Fitting a nanobody to a Streptomyces dienelactone hydrolase domain

The starting design was a 121-residue nanobody, modelled against a dienelactone hydrolase domain-containing protein from Streptomyces. None of the binders here was made or tested, and all structures and binding effects were computed.

Target sequence, possibly one domain of the full protein: MHGQSYGASVVGSRQIGGGGGGPEIFENLSPGMQALTPELAMRDAGAYLDWLAASPLVTDGPVGTTGYCMGGVLAIRTAAAYPDRIGAAASFHAGRLATDAEDSPHRLAGRSTAELYFGHADHDHLMSADQIASLERALDAEGVSYRSELYEGAQHGYTQADTAAYNSVADQRHWHNLLELFGRRL

Starting nanobody: EVQLVESGGGLVQAGGSLRLSCAASGRTISDYLVGWFRQAPGKERTFVARIRDSGSGTYYADSVKGRFTISRDNAKNTVYLQMNSLKPEDTAIYYCAASPYGYNSGSSRYWGQGTQVTVSS

Backbone model:
């Protein structure tokens, strides 16, 4: 997975010759910048998931979502919107996961049946310690299987290699946790 | 749009069984992710069990695994919670919830009014 992440990625297992492979990225979803509402973004995600389910090249197992910044919110929303399709979802240095909005991601994440992973930036004005605690309380109340980790010393955008926010230790930690989750659940 | 009515609660001795029902009207329950939650006195409402439309997707809180079974009867538009080996810690108001998904996943859940379960020691 390459490039600046501005949306969410859908990850699934590729079926080749009747055997399964490991996780593979099939599509980078970028509906967040072009979609005007969460409902439109979820309609686009649903259409894509339907397209994948019809493909003979994709196994029948669940798929995963992962995202960065705003894409992290999109990854979690997609897991909540399509609990029959998404088996794992990961969010990295996302902000605004726990807001006052009725449709805040933390209020919706319990509708997911996926295992969730959060790699929070340590220094992120859009995702405070109180918001992390609110997210964790909501997930606990819903019985969601999750891990929520603070990446000490990492700023918002710590995966973005061509920026001042890049943090190579945090970036490697995020790859380790993403691949471990998807390898086990997809 | 969907209305949920729980029934089957009551007083039972520890070790006993109850079966809760969540009857839906207005819409079919197959359009929703349906689950049971409970709220003990003075505590937050917490997850008990949920069932997905896809048949194999039942999920349970650790505290009830092996004792409770969620099931669905689509012909009766009803979800059930069979509760066996009840403990005093299971005492709570039990709520059924229907959660939208798909592009409507941001919409509010629908909740029933709840049914009291009291387990005496």
């Amino acid at each position: 997975m390459h490039g600046q992440s501005y949306g969410a990625s859908v990850v699934g297992s590729r079926q080749i010759g009747g055997g399964g492979g490991g996780p593979e990225i099939f599509e980078n979803l970028s509906p967040g910048m072009q979609a005007l509402t969460p409902e439109l973004a979820m309609r686009d995600a649903g259409a894509y998931l339907d397209w994948l389910a019809a493909s003979p090249l994709v196994t029948d197992g669940p798929v995963g979502t992962t995202g960065y910044c705003m894409g992290g919110v999109l990854a979690i929303r997609t897991a909540a919107a399509y609990p029959d399709r998404i088996g794992a979802a990961a969010s990295f240095h996302a902000g605004r996961l726990a807001t006052d909005a009725e449709d805040s991601p933390h209020r919706l994440a319990g509708r997911s049946t996926a295992e969730l992973y959060f790699g929070h930036a340590d220094h992120d004005h859009l995702m405070s310690a109180d918001q992390i605690a609110s997210l964790e309380r909501a997930l606990d109340a819903e019985g969601v299987s999750y891990r929520s980790e603070l990446y000490e010393g990492a700023q918002h955008g710590y995966t973005q290699a061509d920026t001042a926010a890049y943090n190579s230790v945090a970036d490697q930690r995020h790859w380790h946790n993403l691949l471990e989750l998807f390898g086990r659940r997809l | 749009e969907v209305q949920l009515v729980e029934s089957g609660g009551g007083l039972v001795q520890a070790g006993g069984s109850l079966r809760l029902s969540c009857a839906a009207s207005g819409r079919t329950i197959s359009d929703y992710l349906v689950g049971w939650f409970r709220q003990a006195p003075g505590k937050e409402r917490t997850f008990v069990a949920r069932i997905r439309d896809s048949g194999s997707g039942t999920y349970y809180a650790d505290s009830v695994k092996g004792r409770f079974t969620i099931s669905r009867d689509n012909a009766k538009n009803t979800v059930y919670l069979q509760m066996n080996s009840l403990k005093p810690e299971d005492t709570a108001i039990y709520y059924c919830a229907a959660s939208p998904y798909g592009y409507n996943s941001g919409s509010s859940r629908y909740w029933g009014q709840g049914t009291q379960v009291t387990v005496s020691s």

Residues are numbered sequentially along each chain, without an antibody numbering scheme. The nanobody sat across several target helices and loops, using its framework as well as its three binding loops, the CDRs. Framework residues Phe37 and Phe47 lay against the target's Glu142, which also formed a salt bridge with the binder's Arg109. Leu33 in CDR1 and several CDR3 residues gathered around the target's Arg111, while another stretch of CDR3 reached the target's Ala81, Pro83 and Arg43. CDR2 met the target loops around Pro83 and Thr113.

Each new design was built from the best so far, the incumbent, and compared with it.

Design 1. The substitution was R109Y, in CDR3. The predicted outcome was a large loss of affinity. The binder's Arg109 had paired with the target's Glu142, despite lying near the positive charge of the target's Arg111. Tyrosine removed both the repulsion and the salt bridge, and the variant could not be placed reliably on the target. The attraction was probably worth more than the repulsion cost.

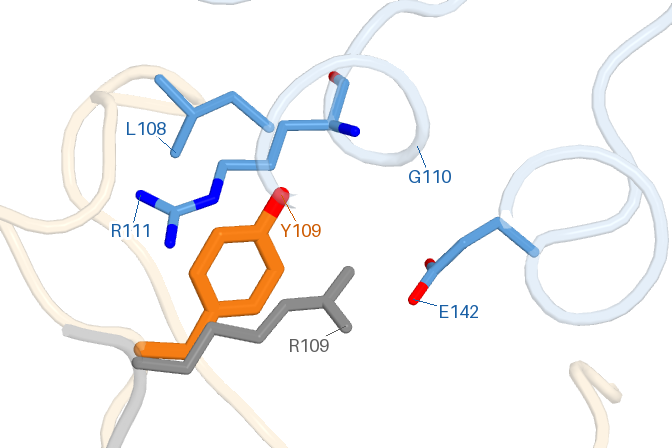
R109Y overlaid on the earlier pose near target Arg111 and Glu142, with the old side chain gray, the new one orange and target residues blue. In every panel, a dashed line is a polar contact in that particular model; the text counts only contacts that most of the models share.

Design 2. This mutant combined R52M in CDR2 with G102V and S108R in CDR3; predicted binding was greatly diminished. The binder's Arg52 had hydrogen-bonded to the backbone of target Pro83, and its Gly102 had made a backbone-to-backbone bond with target Ala81. No dependable complex emerged. Valine may have crowded that close approach, or the new arginine may have been repelled by target Arg111, which the serine had only grazed, but the effects could not be separated.

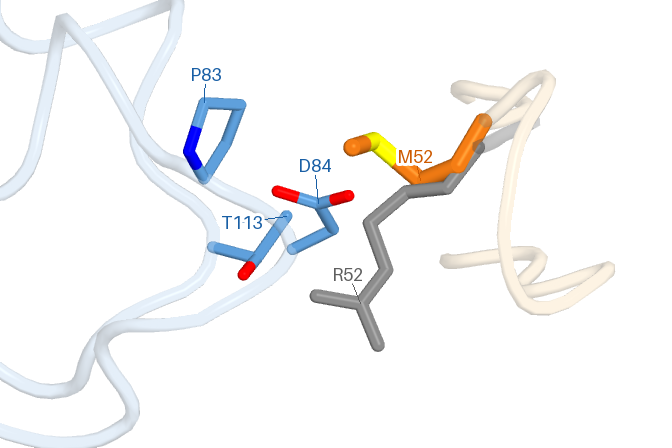
R52M beside target Pro83, Asp84 and Thr113.

Design 3. What happened to modelled binding with Y103F, in CDR3, was that it fell steeply. The binder's Tyr103 had rested against Arg43 on a target helix. Phenylalanine kept the ring and lacked only the hydroxyl, yet the binding arrangement became uncertain. A polar tip may suit this charged patch, although the contacts showed no hydroxyl bond to explain the loss.

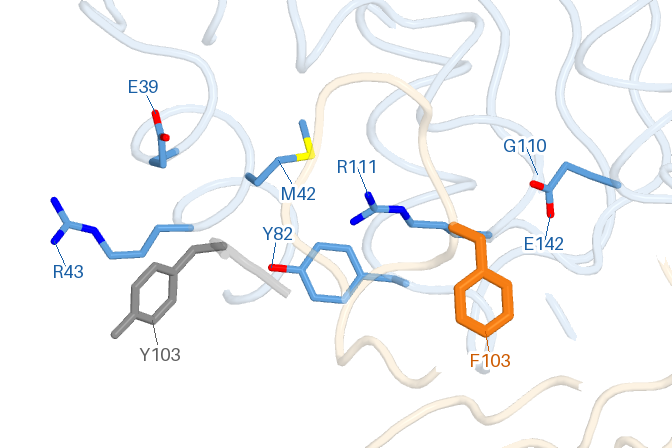
Y103F overlaid on the earlier pose, with target Glu39, Met42, Arg43 and Tyr82.

Design 4. With L33Y, Y59G and S99P, one in each CDR, predicted binding weakened sharply. The binder's Leu33 and Ser99 had touched target Arg111, and its Tyr59 had covered target Thr113. The variant had no clear position on the target. Extra bulk at 33, a missing ring at 59 or a constrained backbone at 99 could each have been responsible.

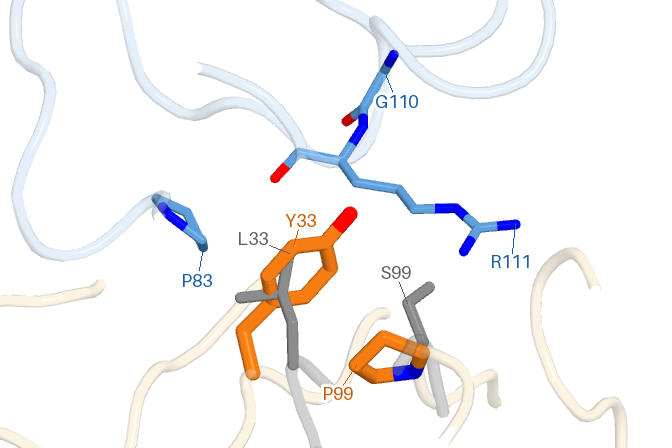
L33Y and S99P superimposed on the earlier pose near target Pro83, Gly110 and Arg111.

Design 5. The substitutions were R52I and G57P in CDR2, and S107N in CDR3. The predicted outcome was a large gain of affinity. The binder's Ile52 gave up arginine's hydrogen bond to target Pro83 and its contact with Thr113, but stayed against Asp84. The binder's Asn107 kept a backbone hydrogen bond to target Arg111 and added packing against target Leu108, while position 57 made no lasting contact before or after. Elsewhere in CDR3, Tyr101 gained contact with target Asp84 and the backbone of Tyr103 bonded to target Tyr82, as the binder's Ser99 and Ser105 lost contacts. The loop seemed to have settled into a better fit, though no single substitution could be credited. All three were carried forward in the new incumbent.

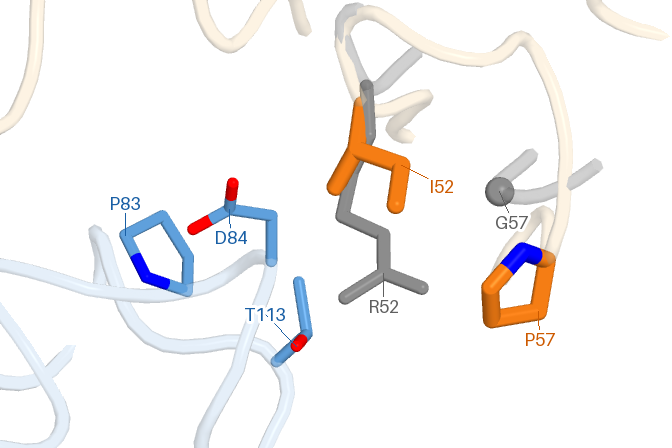
R52I and G57P, with target Pro83, Asp84 and Thr113.

Design 6. The mutant carried Y103L; its computed binding was much diminished. In the incumbent, Tyr103 lay against the target's Met42 and Arg43 and bonded through its backbone to target Tyr82. Leucine could in principle have kept that bond, but gave no trustworthy pose. Its shorter, branched side chain was probably a poor stand-in for a flat ring with a polar tip.

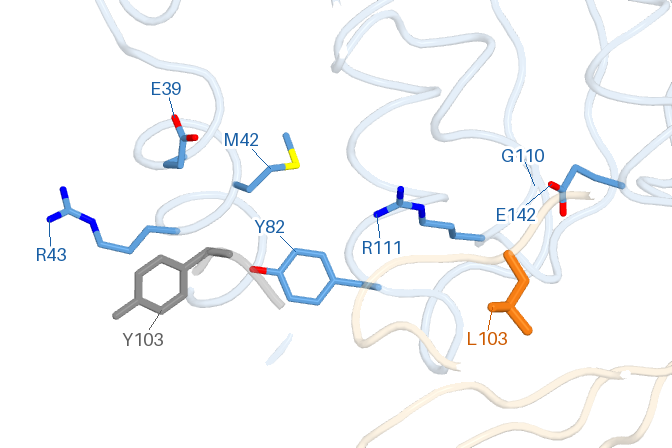
Y103L laid over the earlier pose beside target Met42, Arg43 and Tyr82.

Design 7. What L33I, in CDR1, did to predicted binding was to lower it greatly. Like leucine, the isoleucine touched target Arg111, and it also reached target Pro83. The binder's Arg50 gained a salt bridge to target Glu142, and its Tyr103 met target Glu39. However, the binder's Tyr101 left target Asp84, and Tyr103 lost its bond to target Tyr82. Branching closer to the backbone may have nudged CDR3 out of place, at a cost the new contacts did not repay.

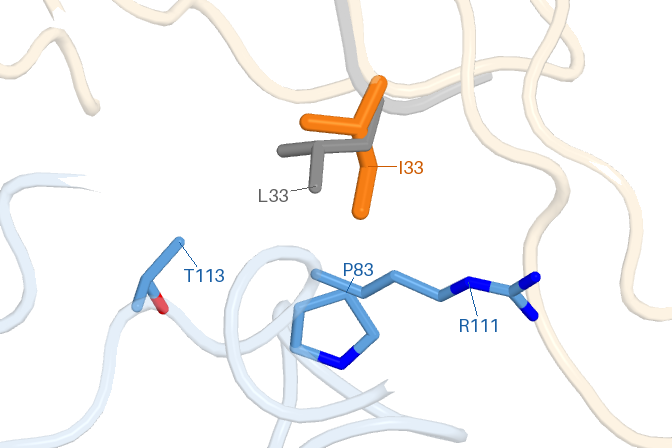
L33I next to target Pro83, Arg111 and Thr113.

Design 8. With Y101W, in CDR3, modelled binding weakened severely. The binder's Tyr101 had lain against the target loop at Pro83 and Asp84. Tryptophan left the nanobody without a well-defined placement, perhaps because its larger double ring did not fit there or because the hydroxyl was missed.

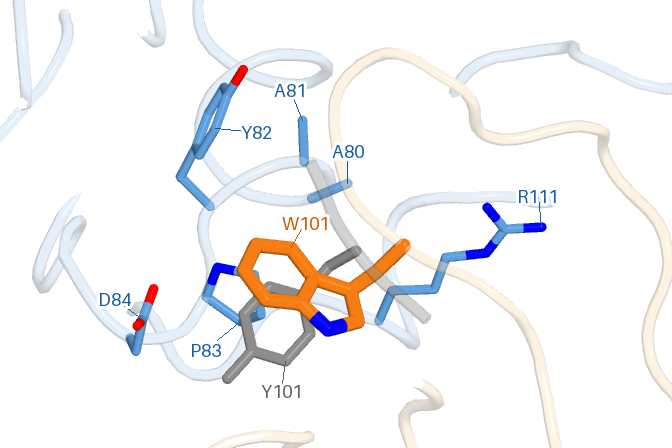
Y101W alongside target Ala81, Tyr82, Pro83 and Asp84.

Design 9. The substitutions were I52V in CDR2, and Y103L and R109N in CDR3. The predicted outcome was a large drop in affinity. They shortened the side chain against target Asp84, removed the ring against target Met42 and Arg43, and took away the charge paired with target Glu142. No reliable complex was found. Y103L had been very damaging alone, so the result said little about the other two.

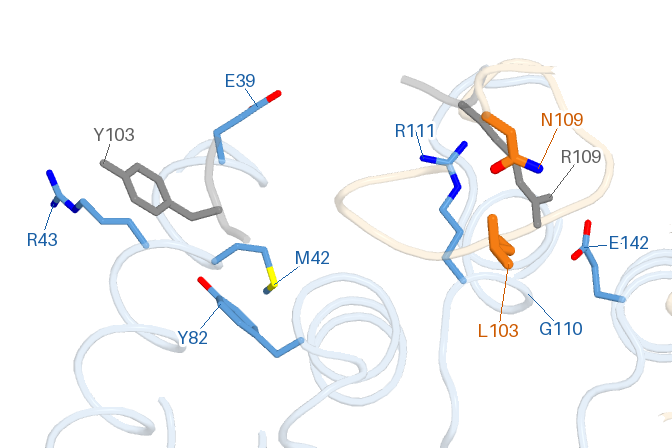
Y103L and R109N overlaid on the earlier pose, with target Met42, Arg43, Arg111 and Glu142.

Design 10. This mutant had S105P, S108Y and R109Q, all in CDR3; expected binding was heavily diminished. The incumbent's Ser105 had no stable target contact, but its Ser108 bonded through the backbone to target Arg111 and its Arg109 paired with target Glu142. The variant's pose was unresolved. Lost charge was one plausible cause, and a loop distorted by proline or tyrosine was another.

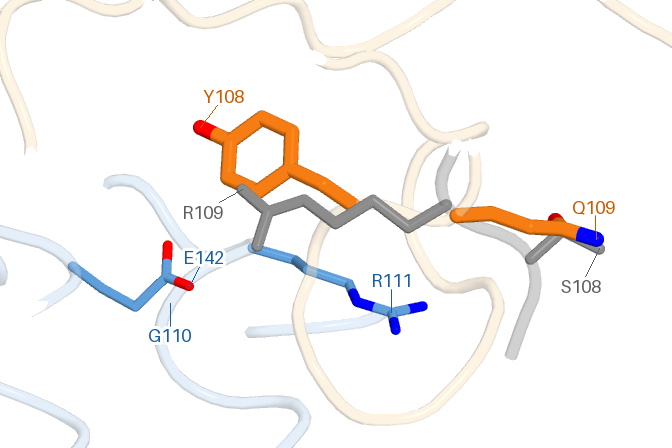
R109Q and S108Y superimposed on the earlier pose near target Gly110, Arg111 and Glu142.

Design 11. What happened with R109Q alone was that predicted binding went far down. Glutamine is long and polar but neutral, so it could not replace the salt bridge to target Glu142, and the nanobody again lacked a convincing placement. Together with R109Y, this suggested that the position needed arginine's charge, its reach or both.

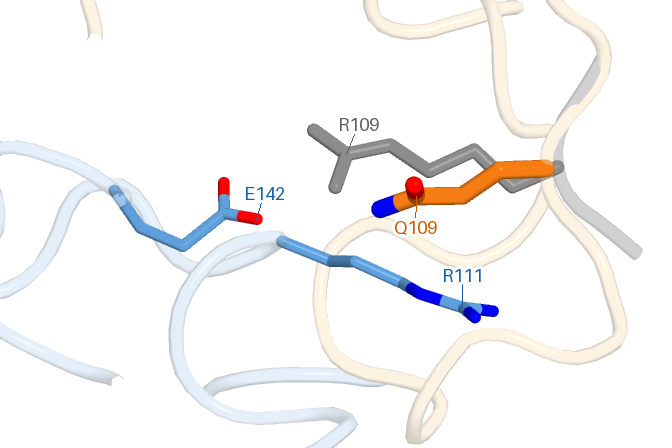
R109Q laid over the earlier pose beside target Arg111 and Glu142.

Design 12. With P57G, which restored the original CDR2 glycine, predicted binding improved. Neither residue held a contact with the target, so the effect was probably indirect. The binder's Ile52 gained packing against target Pro83, and its Asp53 no longer sat close to the like charge of target Asp84. Glycine's flexibility may have let the loop relax. This design became the incumbent, keeping R52I and S107N and showing that the earlier gain had not required the proline.

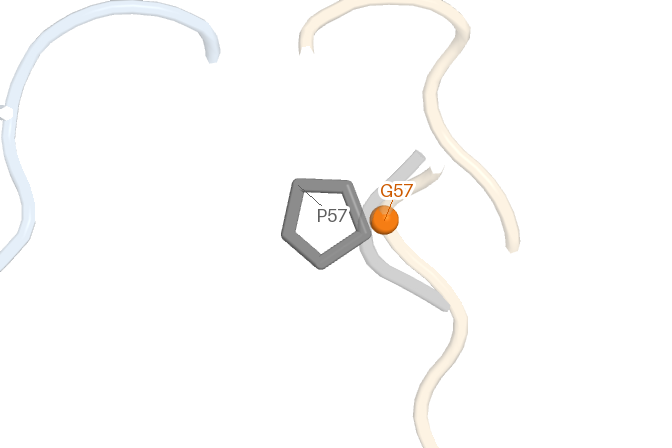
P57G, with no target residue near enough to be drawn.

Design 13. The substitution was Y101N, in CDR3. The predicted outcome was a steep loss of affinity. Asparagine still touched target Pro83 but no longer reached Asp84. The binder's Tyr103 lost target Arg43 and Tyr82 and met target Pro38 instead. The binder's Leu33 replaced its Ile52 against Pro83, and its Asp53 again approached Asp84. The tyrosine ring seemed to have helped position both CDR2 and CDR3.

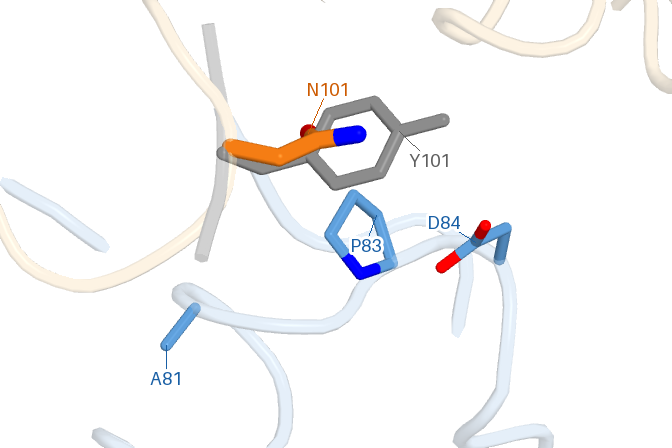
Y101N with target Ala81, Pro83 and Asp84.

Design 14. The mutant joined I52V in CDR2 to S99K and Y103D in CDR3; computed binding was sharply diminished. Valine offered less surface to target Pro83 and Asp84, lysine put a positive charge near target Arg111, and aspartate removed the ring against target Met42 and Arg43. With three changes and no credible pose, the cause remained open.

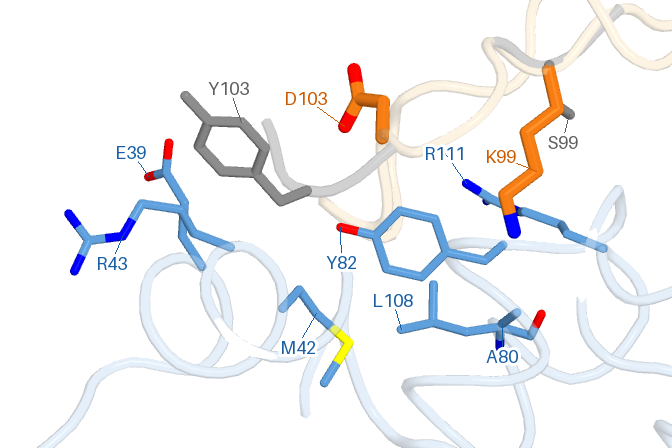
Y103D and S99K overlaid on the earlier pose, with target Met42, Arg43, Tyr82 and Arg111.

Design 15. What L33V, in CDR1, did to modelled binding was to reduce it greatly. The shorter valine only brushed target Pro83 and Arg111. As with L33I, the binder's Arg50 gained a salt bridge to target Glu142, while its Tyr101 lost target Asp84 and its Tyr103 lost target Tyr82. The binder's Ile52 picked up target Thr113, but its Ser108 lost the bond to Arg111. Both beta-branched replacements had thus disturbed the same contacts, suggesting that leucine's shape supported CDR3.

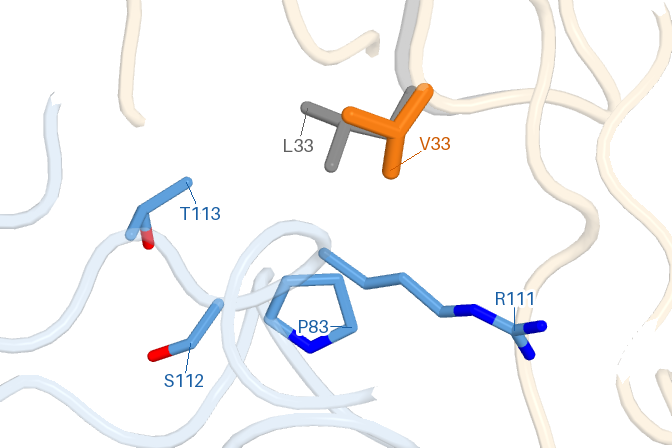
L33V near target Pro83, Arg111, Ser112 and Thr113.

The best overall was design 12, which differed from the start only by R52I and S107N. It was predicted to bind far better than the starting nanobody, and its interface was modelled with confidence.

Final nanobody: EVQLVESGGGLVQAGGSLRLSCAASGRTISDYLVGWFRQAPGKERTFVARIIDSGSGTYYADSVKGRFTISRDNAKNTVYLQMNSLKPEDTAIYYCAASPYGYNSGNSRYWGQGTQVTVSS

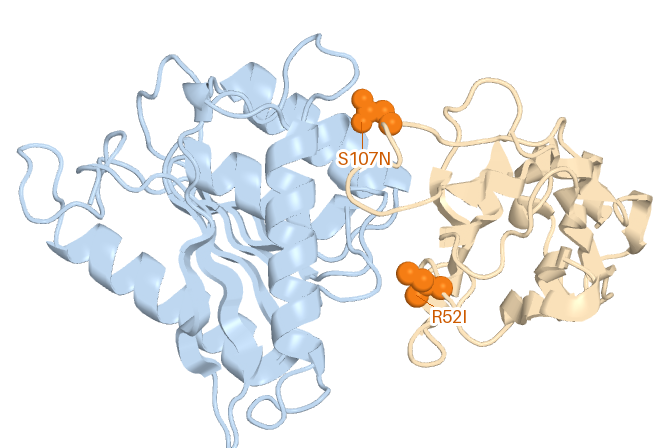
The whole final complex, with the target pale blue, the binder pale orange and the side chains changed by R52I and S107N as orange spheres.

The predictions favored a binder that surrounded the target's Glu142 and Arg111. Glu142 took a positive partner in the binder's Arg109, aromatic packing from Phe37 and Phe47, and a hydrogen bond to its backbone from Arg50, though those last three were never varied. Arg111 was best served by leucine at binder position 33 and by backbone bonds from positions 107 and 108, with Asn107 also touching target Asp103 and Leu108.

Along the target's Ala81 to Asp84 and the helix carrying Met42 and Arg43, the predictions favored tyrosines at binder positions 101 and 103. The best design kept Gly102 between them, with a hydrophobic Ile52 and a flexible Gly57 in CDR2. The changes to avoid in the binder were a neutral residue at 109, beta-branching at 33, proline at 57 and replacement of either CDR3 tyrosine at 101 or 103, even by the other aromatic residues tried.